# Fitting a helical minibinder to a sigma factor

How does a small protein grip a surface where oily side chains lie among charged ones? It has to cover the hydrophobic groups without crowding them, while leaving each nearby charge either a partner or access to water. The sigma-24 subunit of RNA polymerase (ECF subfamily) from Dyadobacter poses this problem with a largely helical site, where leucines and phenylalanines mix with arginines and glutamates.

Target sequence, possibly one domain of the protein: MHELGDLSDRQLLEMFQEGSVAAFEEIHRRYFRRLYAHAFKMLGNAEDAQDVVQEVFISLWAKGAGVRLHTGLAGYLFTSVRNRVLNLIEQKTVYQHHIDGLAAFLRENPAPAGDPDEEILFSLLEAEIENLPRKMKEVFELRRKGEMSYAEIADQLALSDHTVKKQISNAIKILRDRLVQWKSQLVVLFF

Starting binder, which meets the site with two helices: EITLVDAFEPLIEAFEEKFEEFEEEAEEAEEEGDERRARRARRIARRAARIMAKIYEILLSYFPDDEESQEKRAELLEYLAQ

Predicted complex (target, then binder):
Amino acid sequence: MHELGDLSDRQLLEMFQEGSVAAFEEIHRRYFRRLYAHAFKMLGNAEDAQDVVQEVFISLWAKGAGVRLHTGLAGYLFTSVRNRVLNLIEQKTVYQHHIDGLAAFLRENPAPAGDPDEEILFSLLEAEIENLPRKMKEVFELRRKGEMSYAEIADQLALSDHTVKKQISNAIKILRDRLVQWKSQLVVLFF
Amino acid sequence: EITLVDAFEPLIEAFEEKFEEFEEEAEEAEEEGDERRARRARRIARRAARIMAKIYEILLSYFPDDEESQEKRAELLEYLAQ
């Protein structure tokens, strides 16, 4: 009992699965601040971050002996925080497709323990481009990496140069609107 | 006319503010002899620089001839190489 802090995560989890409340309390003490910092970095709100972390521990307690850990206790807890963050973001009502890109990215790119990296931003922006209306996305793909000029795109798609420029302008307005909405969350994710 | 740079400008400005804030913090910490604070501030400033470089990389993937983005990315990469 007095030496629970010396036990490995595996040992603590085995004791918890056998019914030890003290083992659960030690897991909570070991991980709470790290999980909170991670959640706060993603959400930028102290109350939401605390709620997410509390829900993760409530879920762990409720699963008890049924918990299976493929990646270890730390991996399970941090993945659980990410999943709760995604659910919280999806429950907010502002334009579901604006949120889907971030949520999809976080699901496909589980963060290691620690801070998010710059590749989250790049992948989010690529996901938002993927969500553009079909005609606009087609123009972007032909333009990408300077493979085709606006005039060449117009010729290939049987459009006027003016129409191609208008499609690009409209796509950029959509991306700007989405990036403005994500600005503060992205700053929190990196700082 | 609106360009892809205009779509990213709010993000670039936000990260530029963070970069400048923490470069100034690093200079202040160095003058005070606070090495721990200086190292932390430089690490944060370098992270902001890396993020901005990635943004300009994205811009150049769609607008490779944009001279401003080329110059800005080159400046950031030179800073990061130090």
């Amino acid at each position: 009992m007095h030496e629970l802090g010396d036990l490995s995560d595996r040992q603590l989890l085995e004791m918890f699965q056998e019914g030890s409340v003290a083992a659960f309390e030690e897991i909570h003490r070991r991980y709470f601040r790290r999980l909170y910092a991670h959640a706060f970095k993603m959400l930028g709100n102290a109350e939401d971050a605390q709620d997410v972390v509390q829900e993760v521990f409530i879920s762990l307690w409720a699963k008890g002996a049924g918990v299976r850990l493929h990646t270890g206790l730390a991996g399970y807890l941090f993945t659980s925080v990410r999943n709760r963050v995604l659910n919280l973001i999806e429950q907010k009502t502002v334009y579901q497709h604006h949120i889907d890109g971030l949520a999809a990215f976080l699901r496909e790119n589980p963060a290691p323990a620690g801070d998010p990296d710059e590749e989250i931003l790049f992948s989010l922006l690529e996901a938002e481009i993927e969500n553009l209306p079909r005609k606009m996305k087609e123009v972007f793909e032909l333009r990408r990496k300077g493979e085709m000029s606006y005039a060449e795109i117009a010729d290939q798609l049987a459009l006027s140069d003016h129409t191609v420029k208008k499609q690009i302008s409209n796509a950029i307005k959509i991306l700007r609107d989405r990036l403005v909405q994500w600005k503060s969350q992205l700053v929190v994710l990196f700082f | 006319e609106i360009t892809l740079v205009d779509a990213f400008e709010p993000l670039i400005e936000a990260f530029e503010e963070k970069f400048e804030e923490f470069e100034e913090e690093a200079e202040e910490a160095e003058e005070e002899g606070d090495e721990r604070r200086a190292r932390r501030a430089r690490r944060i400033a370098r992270r902001a620089a890396r993020i901005m470089a990635k943004i300009y990389e994205i811009l150049l993937s769609y607008f490779p001839d944009d001279e401003e983005s080329q110059e800005k990315r080159a400046e950031l990469l030179e800073y990061l190489a130090q």

All structures and outcomes here are computed by a model, not measured in an assay. Each variant is made from the best design so far and compared with it.

## The first helix and the rim

What happens when the binder takes K18Y in its first helix and S61E in its second?

Prediction: The pair is expected to reduce affinity. Originally, K18 rests against target F191, and S61 only grazes target R144. An aromatic ring and an acid look like natural partners for those residues, but the variant has no reliable modelled placement, so neither mutation can be singled out.

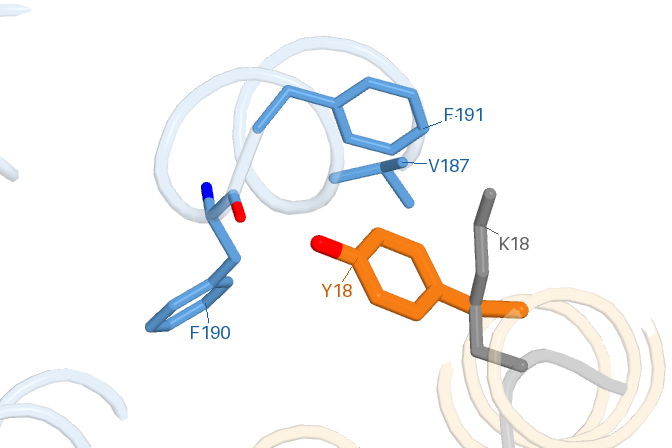
K18Y near target V187, F190 and F191, with the old side chain gray, the new one orange and target residues blue. The close-ups each come from a single predicted structure, whose polar contacts are dashed; a bond that most other predictions lack is treated as absent in the text.

What does A7Y, a much larger side chain in the first helix, do?

Prediction: Predicted affinity is lower. The binder's alanine sits against target L175 and R176. Tyrosine may be too bulky there, although the variant's position is too uncertain to show its contacts.

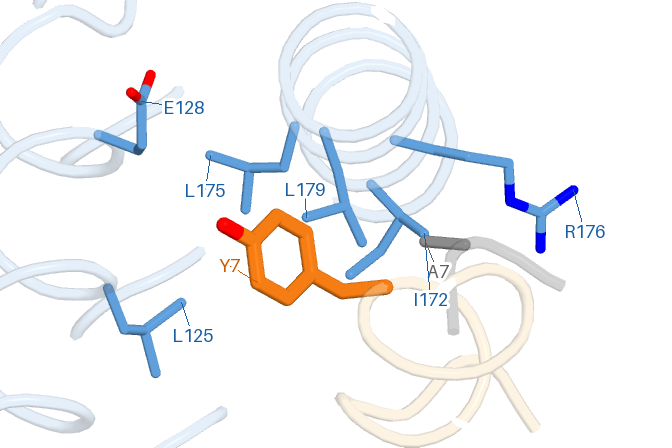
A7Y among target L125, I172, L175, R176 and L179.

Next door, how does the binder respond to D6N, which keeps the shape but removes the charge?

Prediction: D6N is predicted to diminish binding. D6 has a backbone hydrogen bond with target R176, which asparagine could in principle keep. No dependable arrangement emerges for the variant, so lost attraction to the arginine is only a possible reason.

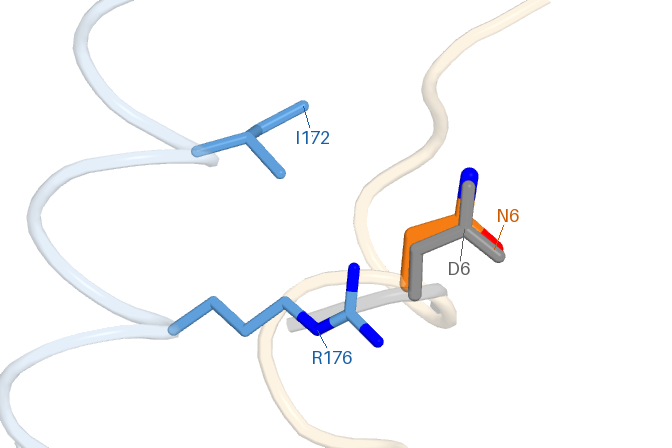
D6N beside target I172 and R176.

And if L4D puts a charge near the start of that helix?

Prediction: Predicted affinity is far lower. L4 lies against target F140 and I172. The new contacts cannot be placed with confidence, but an aspartate there would probably give up water without gaining a polar partner. The starting design remains the best so far.

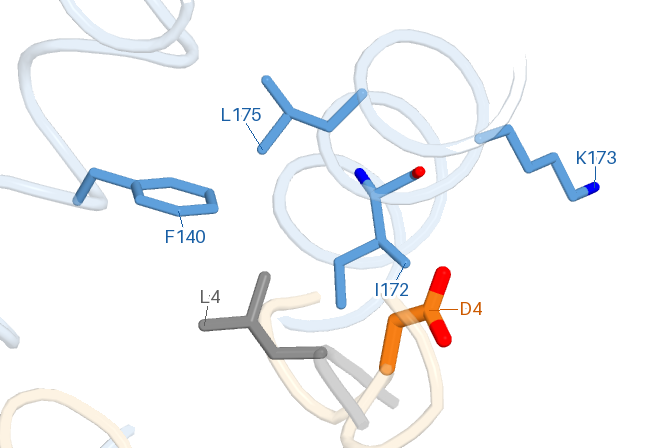
L4D, laid onto the earlier design's pose, near target F140, I172, K173 and L175.

## The second helix and the loop beyond it

What follows from F63W, which enlarges a ring in the loop after the binder's second helix?

Prediction: This mutation is expected to enhance affinity, and it is carried forward. Phenylalanine only brushes target R143 and Y150, whereas tryptophan settles against target F140, R143, I168 and I172. The broader ring seems to reach hydrophobic surface that the smaller one misses, outweighing the loss of binder R50's packing and salt bridge with target E118.

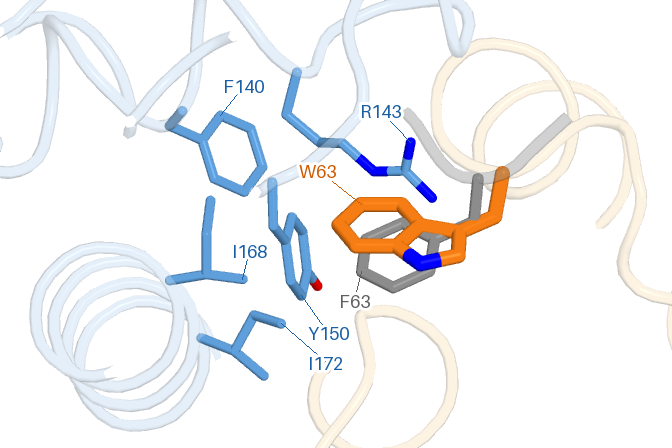
F63W with target F140, R143, Y150, I168 and I172.

Suppose flexible methionines replace a branched residue in each helix, through L4M and I58M?

Prediction: Together they are predicted to diminish binding. M4 keeps target F140 and adds I172 and L175, while position 58 trades target L121 for L125 and keeps F122. Binder R50 gains salt bridges, but A7 loses target L175, and R47 loses its hydrogen bond to the backbone of target F190. These mixed changes offer no clear cause.

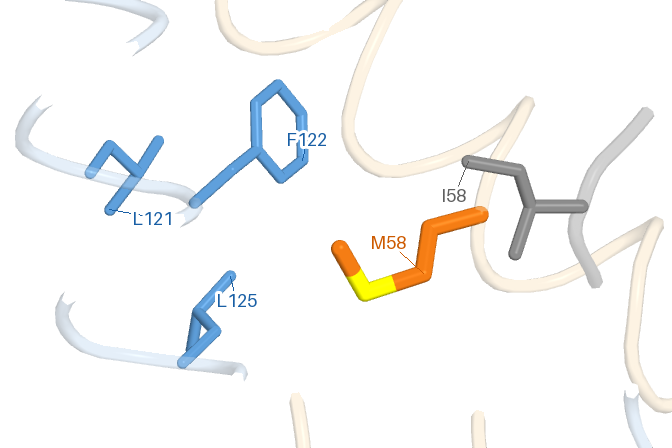
I58M beside target L121, F122 and L125.

What about I44L, which moves a side-chain branch in the second helix?

Prediction: Predicted affinity is higher, and L44 joins W63 in the best design so far. Leucine actually touches target F191 less than isoleucine does. Elsewhere, binder F22 now meets F191, L11 reaches target L179, and R50 regains its salt bridge with target E118. The benefit may come from letting other residues settle.

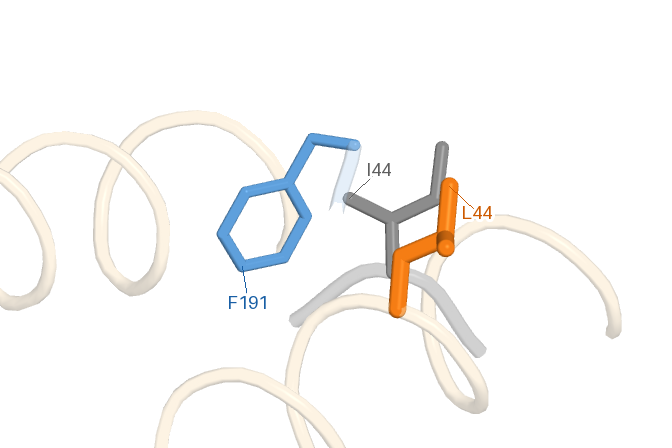
I44L next to target F191.

## The ends of the interface

How does I2P, a proline in the binder's opening loop, fare?

Prediction: Predicted affinity is about the same, so I2 stays. Isoleucine contacts target I172 and K173, and proline contacts S169 and I172. Keeping a nonpolar group against I172 may be enough.

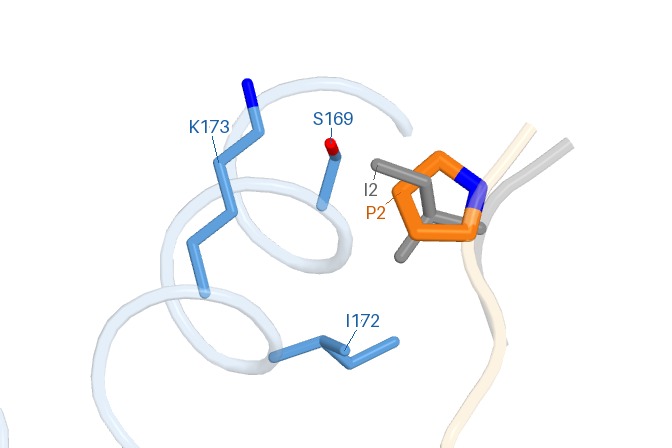
I2P near target S169, I172 and K173.

Does it matter if F22Y adds a hydroxyl farther along the first helix?

Prediction: Expected affinity is essentially unchanged, and F22 is retained. Either ring lies against target F191, which suggests that the hydroxyl adds little. New contacts from binder R47 to target F190 and binder K54 to target E119 bring no evident advantage.

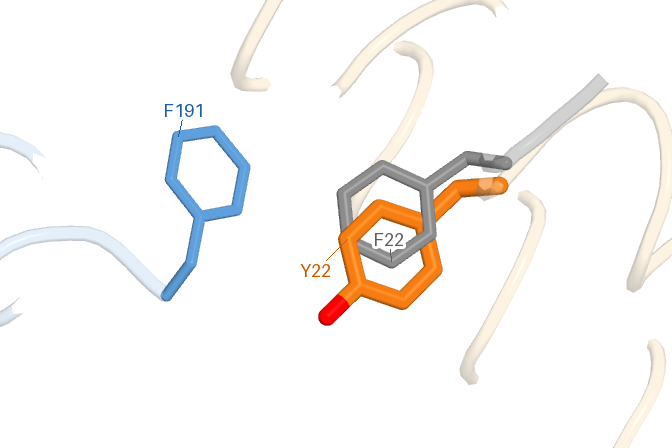
F22Y beside target F191.

## Around target F140 and R144

Late in the binder's second helix, what comes of exchanging a ring for a flexible chain with Y62M?

Prediction: Y62M is expected to reduce affinity sharply. Tyrosine lies against target I129, F140 and R144 and hydrogen-bonds to E126 and R144. Methionine touches target F140, R143, R144 and I168 but makes neither bond. The binder shifts, losing the A7 contact with target L175 and the E9 salt bridge to target R176.

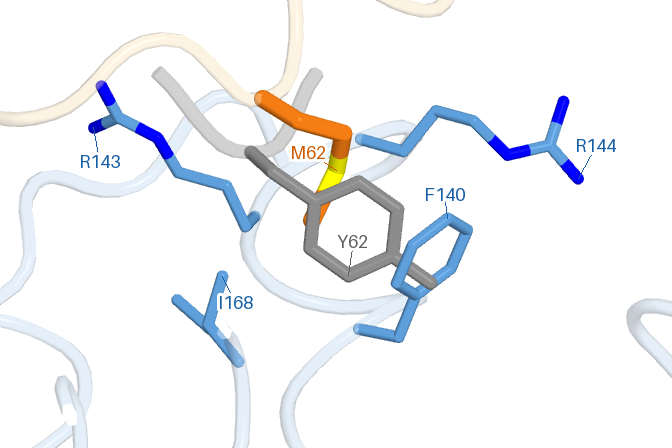
Y62M, with the old binder laid onto the new pose, near target F140, R143, R144 and I168.

How does a branched chain, Y62L, do at the same position?

Prediction: Predicted affinity is again far lower than with tyrosine. Leucine reaches only target F140. As the binder shifts, D6 and E9 lose their bonds to target R176, and W63 leaves target I168. Both replacements suggest that hydrophobicity alone is insufficient, though they do not separate the value of the ring from that of its hydroxyl.

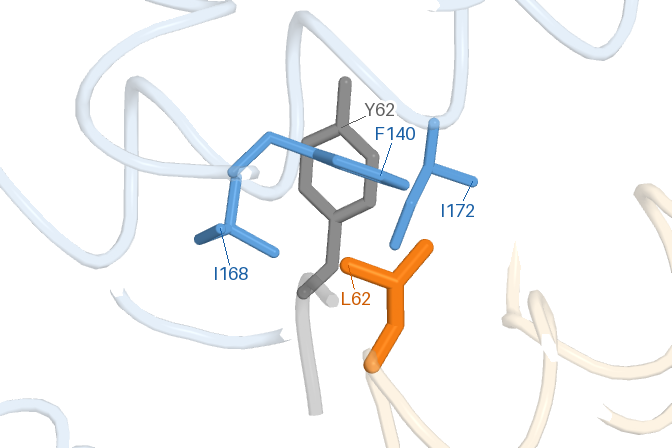
Y62L, with the old binder laid onto the new pose, near target F140, I168 and I172.

## The first helix's contact face

What if F8Y adds a hydroxyl on this face while S61D adds an acid to the second helix?

Prediction: The combination is predicted to diminish binding. Y8 keeps target L125 and L179 and hydrogen-bonds to the L125 backbone, while D61 forms a salt bridge with target R144. Despite other gains, binder F15 loses target F190 and I51 loses target F191. Burying a hydroxyl may cost more than its bond repays, but this variant does not isolate that effect.

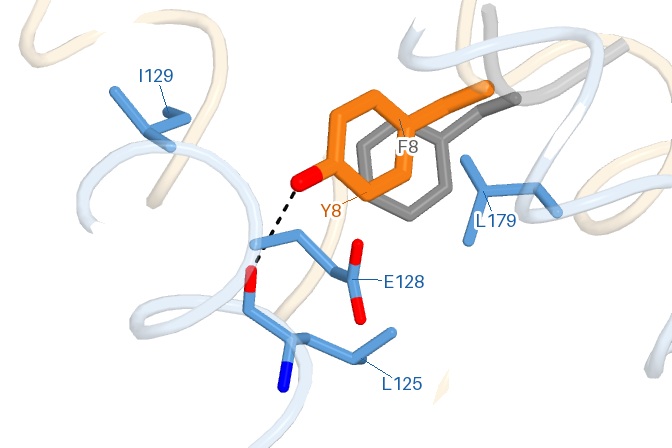
F8Y among target L125, E128, I129 and L179.

Back at binder position 7, what does A7W do?

Prediction: Expected affinity is much lower. Alanine touches target L175 and R176, whereas tryptophan reaches L125, I129, F140 and L175. Meanwhile, binder Y62 loses its hydrogen bond to target R144, and I51 loses target F191. Taken with A7Y, this suggests that a large ring here disturbs the wider fit.

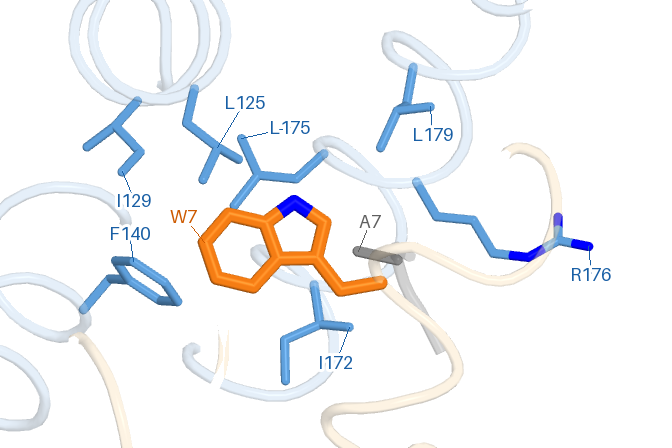
A7W among target L125, I129, F140, L175 and R176.

What is the effect of K18V, which makes a binder side chain shorter and uncharged?

Prediction: It is expected to reduce affinity. Lysine spans target V187 and F191, while valine keeps only F191. Binder F15 picks up V187 and L44 picks up F191, apparently without compensating. Lysine's reach, charge or greater preference for helices could matter.

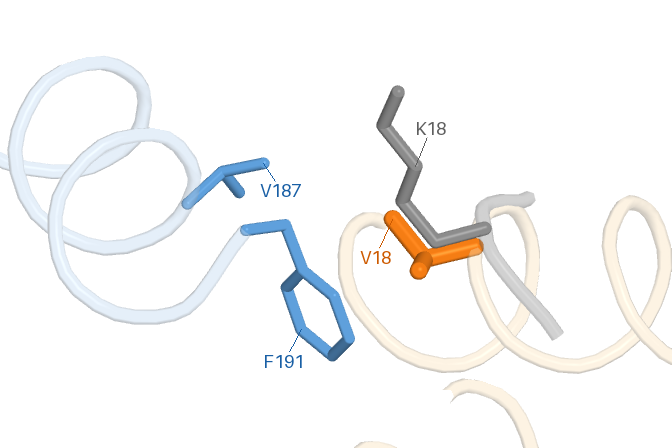
K18V beside target V187 and F191.

## The second helix and the amino-terminal region

How does S61D behave when paired with L59V in the same helix?

Prediction: This pair is predicted to boost binding, and both mutations are kept. Where serine scarcely reaches target R144, aspartate forms a salt bridge. Neither leucine nor valine at 59 contacts the target consistently. Binder I2 loses target K173, and R50 loses its bridge to target E118. The new charge pair is a plausible contributor, but it also forms in the unfavorable F8Y variant, and an indirect effect of V59 cannot be excluded.

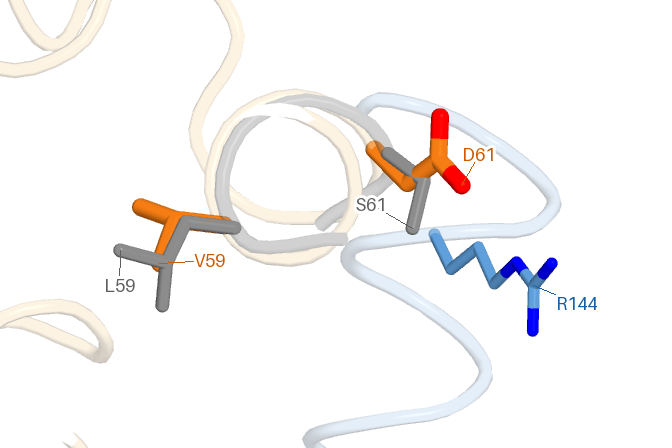
S61D and L59V with target R144.

What results from I2L in the opening loop together with F8M in the first helix?

Prediction: Predicted affinity holds roughly level, and neither mutation is adopted. L2 adds target S169 and K173 to the I172 contact. M8 gives up target L125 and only skims L179, while binder L4 loses target F140. Gains and losses may cancel.

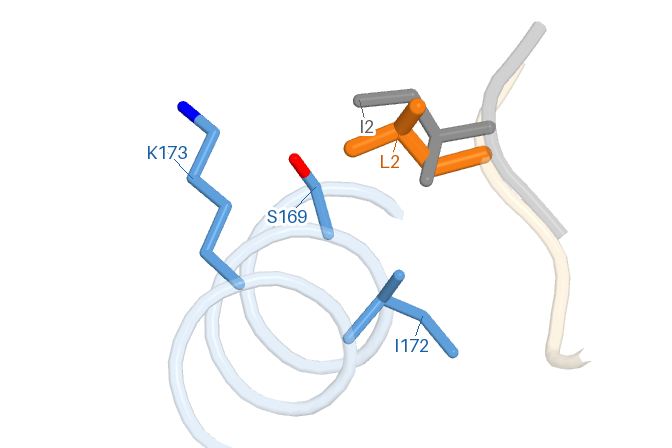
I2L near target S169, I172 and K173.

## The whole interface

The best design overall carries I44L, L59V, S61D and F63W. Its predicted affinity is far higher than the starting design's, and its interface is modelled with confidence.

Final sequence: EITLVDAFEPLIEAFEEKFEEFEEEAEEAEEEGDERRARRARRLARRAARIMAKIYEIVLDYWPDDEESQEKRAELLEYLAQ

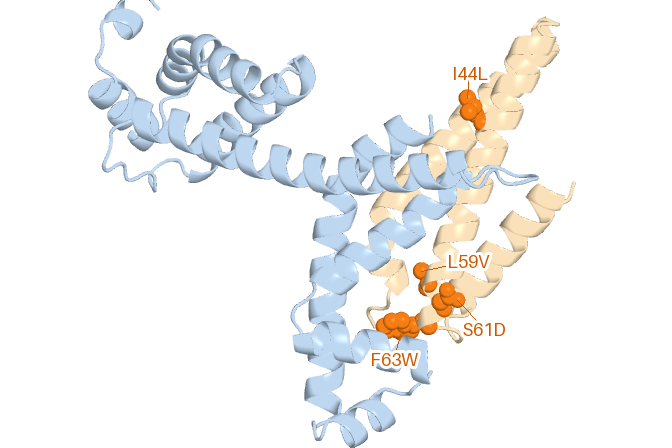
The final complex, with the target pale blue, the binder pale orange and side chains that differ from the start as orange spheres.

So what does this target want? Around target F140, R143 and R144, the predictions favor two binder aromatics: tyrosine at 62, which both packs and hydrogen-bonds, and a broad tryptophan at 63. Aspartate at 61 pairs with target R144 and is favored in combination with valine at 59.

Along the binder's first helix, they favor hydrophobic leucine at 4, acidic aspartate at 6 and small alanine at 7, with F8 and L11 covering target leucines. Around target F190 and F191, they favor a long lysine at binder position 18 and leucine at 44, alongside nonpolar F15 and I51. Position 22 accepts either ring tried, and position 2 also appears tolerant.

The predictions argue against an acid at binder position 4, a bulky ring at 7, valine at 18 and a nonaromatic replacement at 62. They also caution against judging a mutation by its new contacts alone, since a local gain can come with a poorer fit elsewhere.